# Tuning a nanobody against a CsbD-like protein

The target is a CsbD-like domain-containing protein from Pirellulaceae, and the sequence used here may be just one domain of it. The site is mostly helical: Met27, Met31 and Ile42 offer hydrophobic surface, with Asp25, Asp28, Lys30, Ser38, Arg41, Gln45 and Arg46 supplying polar and charged groups.

Target sequence: MNWKQVKRQWPAVQNGIKRTWGKIDEMDLKMIHGERESFIRILAQRYHYTEAVAETKVDQFVACLQPDNESHQLPSWVSQRLQRCWDHVHFTSRR

Starting nanobody: DVQLQASGGGSVQAGGSLRLSCVASQNISSFFSVGWYRQVPGSQRERVALIYNGKGYYAGSVEGRFTISRDNAKNSIYLQMNNLKPEDSAVYYCRADASRGYWGQGTQVTVSS

All structures and outcomes here come from computation, and none has been tested in the lab. Residues are numbered sequentially along each chain, without an antibody numbering scheme. Every mutation is in the nanobody, and each design is compared with the parent sequence, meaning the best one so far.

## 1. What does Leu50→Gly/Ser99→Arg do?

Result: Predicted affinity increases, and this becomes the parent sequence.

In CDR2, Leu50 rests against target Met27 and Met31, which glycine only grazes. Arg99 in CDR3 brushes target Gln45, where serine had no stable contact. The binder's Arg47 now reaches target Met31 and its Asp97 meets target Gln45, although backbone hydrogen bonds to the target's Lys30 and Gln45 disappear. Removing bulk may let the nanobody settle differently, but neither mutation can be credited alone.

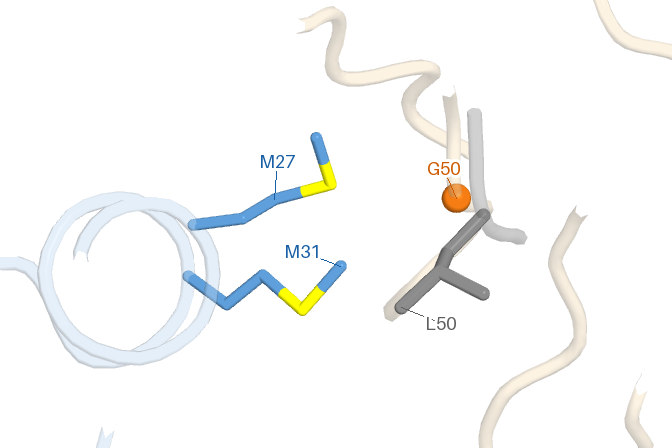
Leu50→Gly beside target Met27 and Met31, with the old side chain in gray, the new in orange and target residues in blue. These views use one predicted model apiece and draw its polar contacts as dashes; the discussion ignores those that don't recur across predictions.

## 2. How does Tyr57→Val/Arg95→Ser fare?

Result: A large predicted loss.

No reliable binding pose emerges. In the parent, CDR2's Tyr57 lies across target Met27, Lys30 and Met31, while CDR3's Arg95 sits near the similarly charged target Arg46. Valine probably cannot cover the surface that the ring does, though either mutation could be responsible.

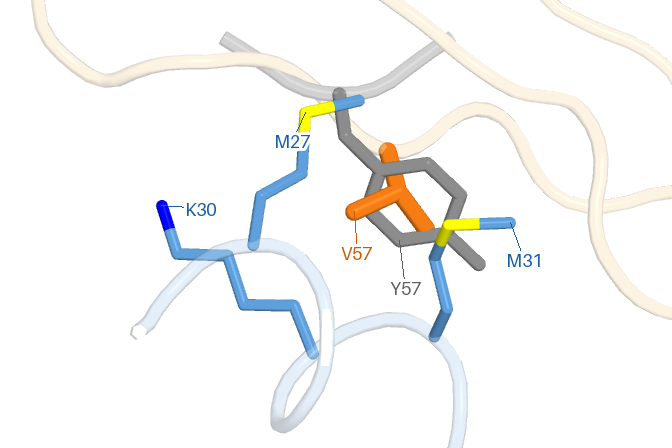
Tyr57→Val with target Met27, Lys30 and Met31.

## 3. What happens with Gly50→Trp?

Result: Predicted affinity decreases sharply.

Tryptophan restores packing against target Met27 and Met31, but binder Arg47 loses its contact with that same Met31. The large ring may crowd its neighbors, so touching the methionines is evidently not enough.

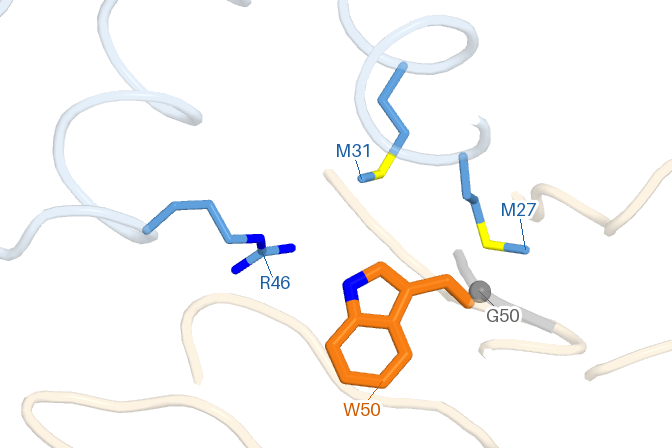
Gly50→Trp with target Met27, Met31 and Arg46.

## 4. What about Gly101→Val?

Result: Predicted affinity is essentially unchanged, so the parent stays.

Gly101 in CDR3 skims target Gln45, and valine finds no lasting partner. Elsewhere, backbone hydrogen bonds to target Lys30 and Gln45 return, as does binder Phe32's contact with target Ile42, while binder Arg47 leaves target Met31. These shifts may cancel out.

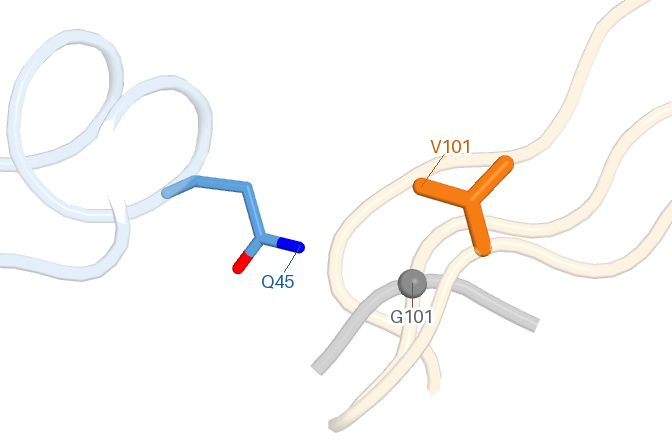
Gly101→Val near target Gln45.

## 5. What comes of Phe32→Trp/Asn53→His?

Result: No real predicted change, and the pair is not kept.

In CDR1, Trp32 retains phenylalanine's packing on target Arg41 and Gln45 and adds Ile42, but binder Tyr52 gives up Ile42. In CDR2, His53 lightly touches target Ser38, as asparagine does, and also Arg41. Coverage seems mostly to move from one ring to another.

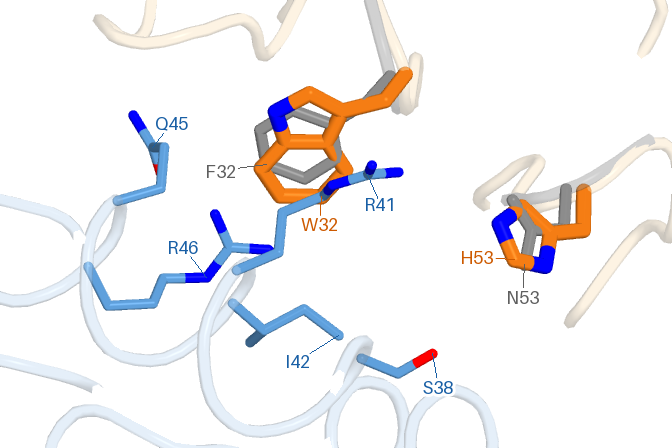
Phe32→Trp/Asn53→His with target Ser38, Arg41, Ile42, Gln45 and Arg46.

## 6. Where does Phe32→Tyr/Arg100→Asn lead?

Result: To a steep decrease in predicted affinity.

Tyr32 meets target Arg41 and Gln45 just as phenylalanine does. In CDR3, Arg100's glancing contact with Gln45 becomes a backbone hydrogen bond from Asn100, and binder Ala98 adds another. These contacts do not account for the loss.

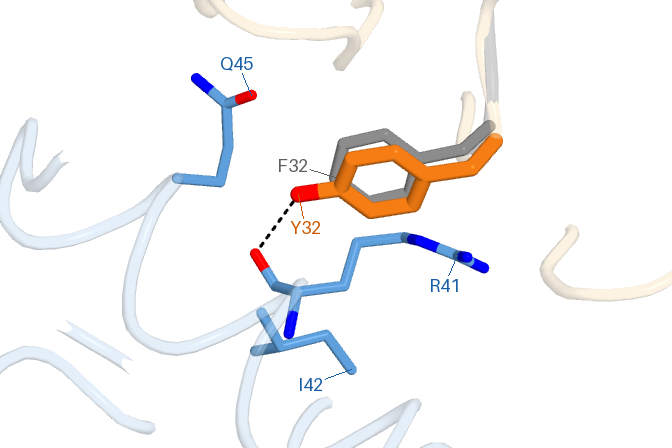
Phe32→Tyr with target Arg41, Ile42 and Gln45.

## 7. What is the effect of Ile51→Val/Asp97→Tyr?

Result: The predicted loss is large.

The complex can no longer be modelled with confidence. Ile51 in CDR2 only grazes target Met31 in the parent, whereas Asp97 lies against target Gln45 and forms a salt bridge with target Arg46. Losing that charge pair is the likelier cause, although the mutations are not tested separately.

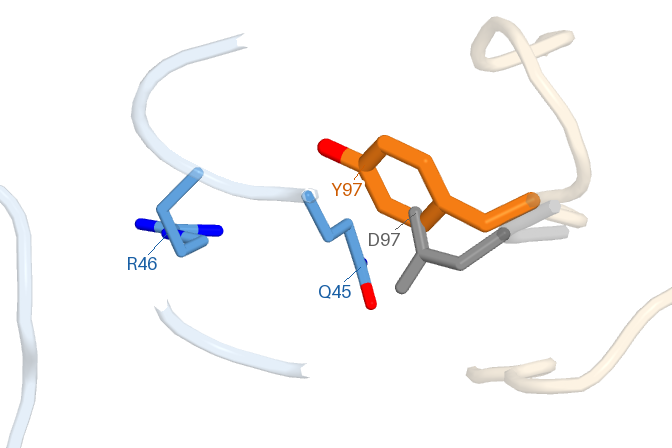
Asp97→Tyr with target Gln45 and Arg46.

## 8. How does Ser33→Arg/Arg99→Tyr compare?

Result: Predicted affinity decreases.

Ser33 in CDR1 hardly reaches target Met31. Arginine packs against the target's Met31 and Ile42, forms a salt bridge with its Asp28 and hydrogen bonds to its Gln45. However, it also brings positive charge near target Arg46, which loses its salt bridge with binder Asp97. Tyr99 trades a faint contact with target Gln45 for faint ones with target Tyr49 and Thr50. The disturbed charge pairing may outweigh the additions.

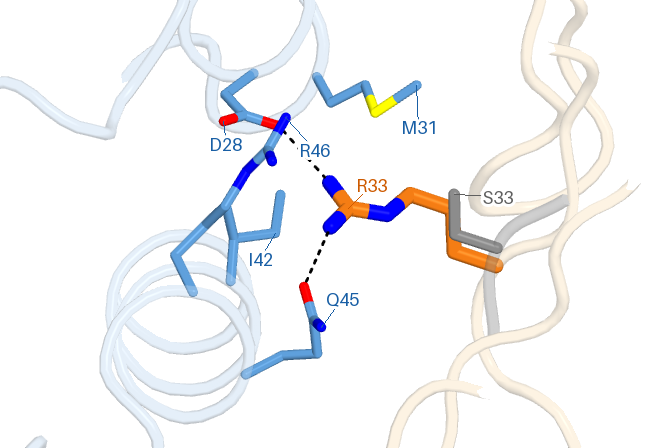
Ser33→Arg with target Asp28, Met31, Ile42, Gln45 and Arg46.

## 9. What does Ser33→Thr/Tyr52→Trp bring?

Result: A predicted loss.

Thr33 brushes target Arg46 instead of Met31. In CDR2, Trp52 keeps tyrosine's packing on target Met31, Ser38 and Ile42 and adds Arg41, but the hydrogen bond to Ser38 is gone. That bond may be worth more than extra surface, though the threonine could also contribute.

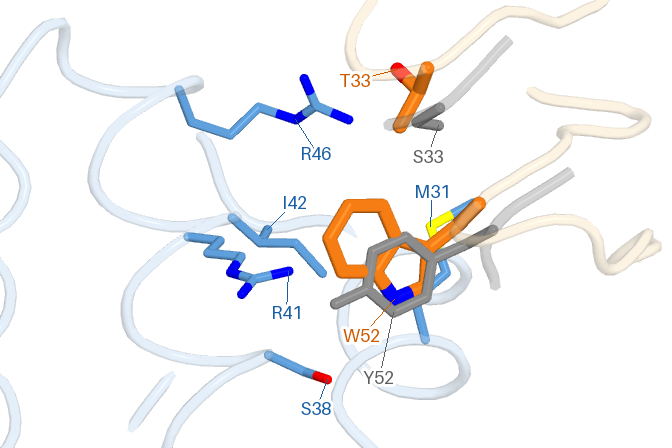
Ser33→Thr/Tyr52→Trp with target Met31, Ser38, Arg41, Ile42 and Arg46.

## 10. What happens with Asn53→Tyr?

Result: Predicted affinity falls substantially.

Asparagine only skims target Ser38, while tyrosine both packs against target Arg41 and hydrogen bonds to it. The new contacts look favorable and leave the drop unexplained.

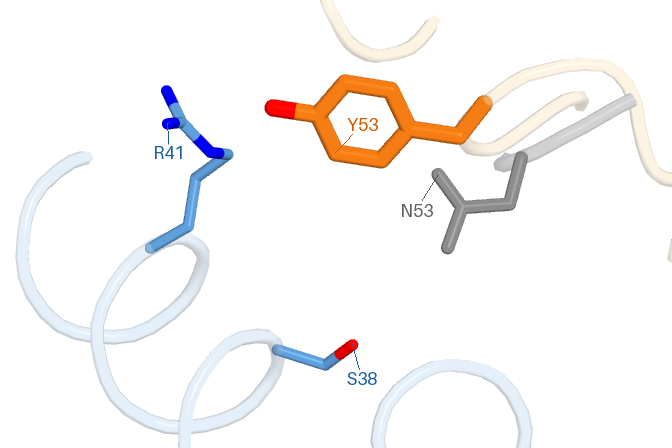
Asn53→Tyr with target Ser38 and Arg41.

## 11. What does Tyr52→Phe do?

Result: The outcome is a predicted loss.

Phenylalanine preserves the packing on target Met31, Ser38 and Ile42 but cannot hydrogen bond to Ser38. Since only a hydroxyl is removed, this is good evidence that the bond matters, and it fits the tryptophan in design 9.

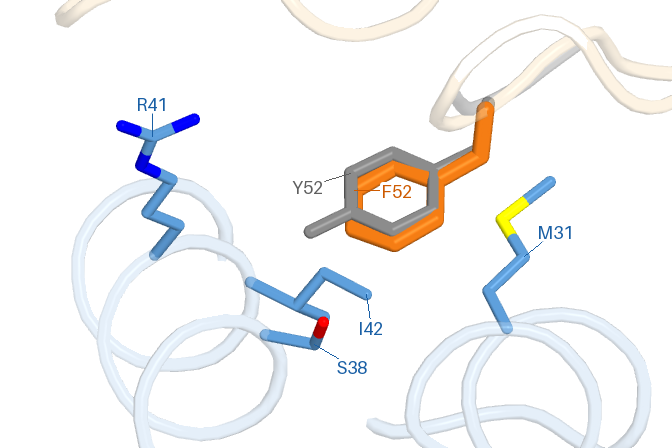
Tyr52→Phe with target Met31, Ser38, Arg41 and Ile42.

## 12. How does Tyr52→Glu fare?

Result: Predicted affinity decreases greatly.

No dependable pose is found. Glutamate can accept hydrogen bonds, but it replaces the ring covering target Met31 and Ile42 with a charged group. Position 52 appears to need hydrophobic surface as well as a polar tip.

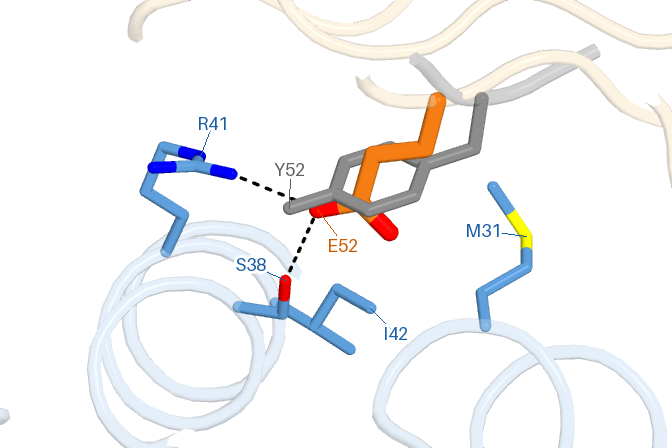
Tyr52→Glu with target Met31, Ser38, Arg41 and Ile42.

## 13. What comes of Ser33→Ile?

Result: A predicted gain, making this the new parent sequence.

Where serine scarcely touches target Met31, isoleucine nestles against both Met31 and Ile42. Binder Asp97 also gains a hydrogen bond to target Gln45, while binder Arg47 and Tyr52 let go of Met31 and Ile42, respectively. Isoleucine probably suits this spot because it covers the hydrophobic pair without placing a charge near target Arg46, as Arg33 does.

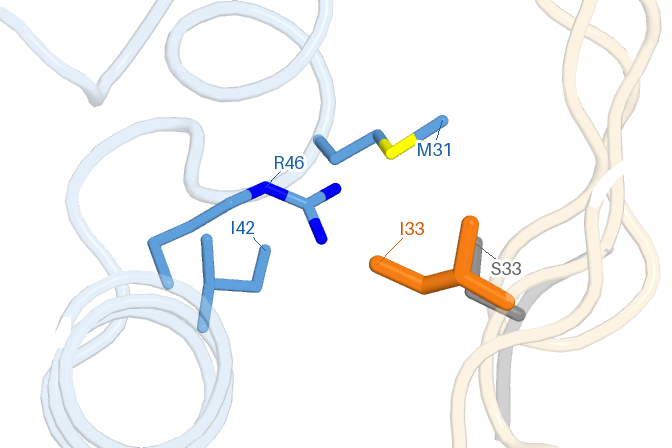
Ser33→Ile with target Met31, Ile42 and Arg46.

## 14. What about Arg95→Tyr?

Result: Predicted affinity goes down.

The mutation removes a positive charge near target Arg46, but tyrosine makes no stable target contact, and binder Asp97 loses its hydrogen bond to target Gln45. New contacts with target Asp25 and Lys30 do not appear to compensate. Arg95 may help position CDR3, which would also fit design 2.

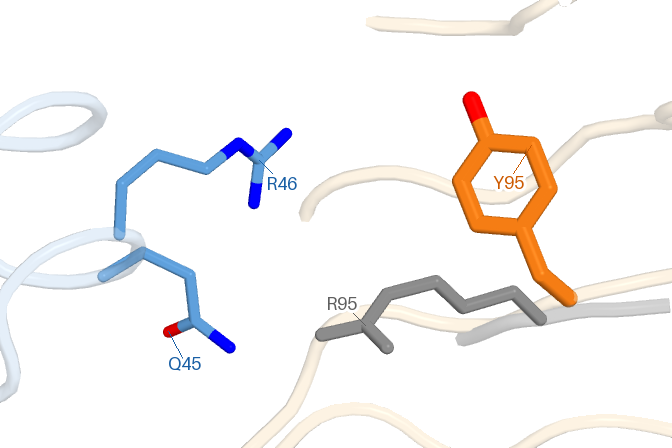
Arg95→Tyr with target Gln45 and Arg46.

## 15. How does Ile33→Met compare?

Result: Predicted affinity holds about level, and Ile33 stays.

Methionine packs against the same target residues, Met31 and Ile42. Nonpolar character and sufficient reach seem to count for more here than exact shape.

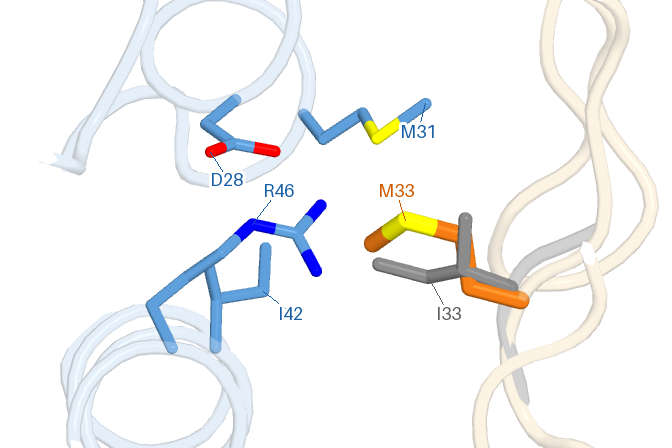
Ile33→Met with target Asp28, Met31, Ile42 and Arg46.

## 16. What is the effect of Ile33→Ala/Tyr52→Phe?

Result: A large predicted loss.

Alanine loses isoleucine's hold on target Met31 and Ile42. Phe52 picks up Ile42 but lacks the hydrogen bond to target Ser38, and binder Asp97's hydrogen bond to target Gln45 also goes. Tyr52→Phe alone costs less on the earlier parent, suggesting that both mutations contribute.

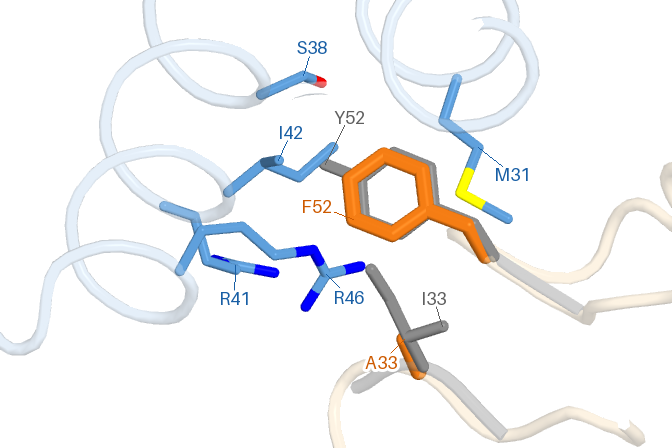
Ile33→Ala/Tyr52→Phe with target Met31, Ser38, Arg41, Ile42 and Arg46.

## What this target wants from a binder

The best sequence is design 13, carrying Ser33→Ile/Leu50→Gly/Ser99→Arg. Its predicted affinity exceeds that of the starting nanobody, and its interface is modelled with confidence.

Final nanobody: DVQLQASGGGSVQAGGSLRLSCVASQNISSFFIVGWYRQVPGSQRERVAGIYNGKGYYAGSVEGRFTISRDNAKNSIYLQMNNLKPEDSAVYYCRADARRGYWGQGTQVTVSS

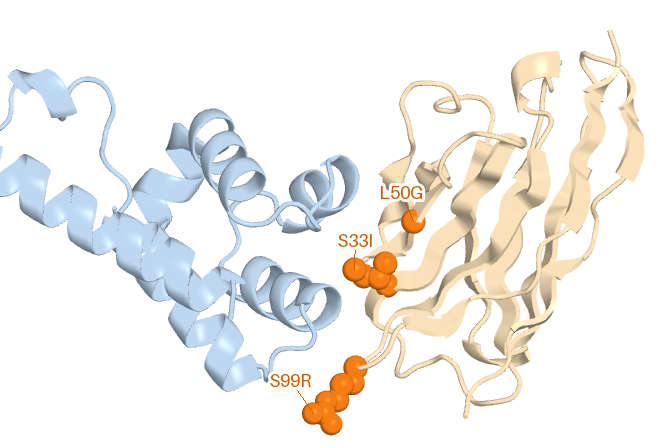
The whole final complex, with the target in pale blue, the binder in pale orange and side chains that differ from the start as orange spheres.

The predictions favor a medium-sized hydrophobic side chain, isoleucine or methionine, at binder position 33 to cover target Met31 and Ile42. At binder position 52 they favor tyrosine, with its ring on target Met31 and its hydroxyl bonded to target Ser38. Glycine does much better than tryptophan at binder position 50.

Other contacts look worth preserving, although no single mutation isolates them. The binder's aromatic Phe32 lies on target Arg41 and Gln45, and its Tyr57 spans target Met27, Lys30 and Met31. Binder Asp97 pairs with target Arg46, while framework Arg47 forms salt bridges with target Asp25 and Asp28.

The predictions argue against tyrosine at binder position 53 or 95, against removing the ring or hydroxyl at 52 and, less certainly, against alanine or arginine at 33. On this surface, extra contacts alone are a poor guide to predicted affinity.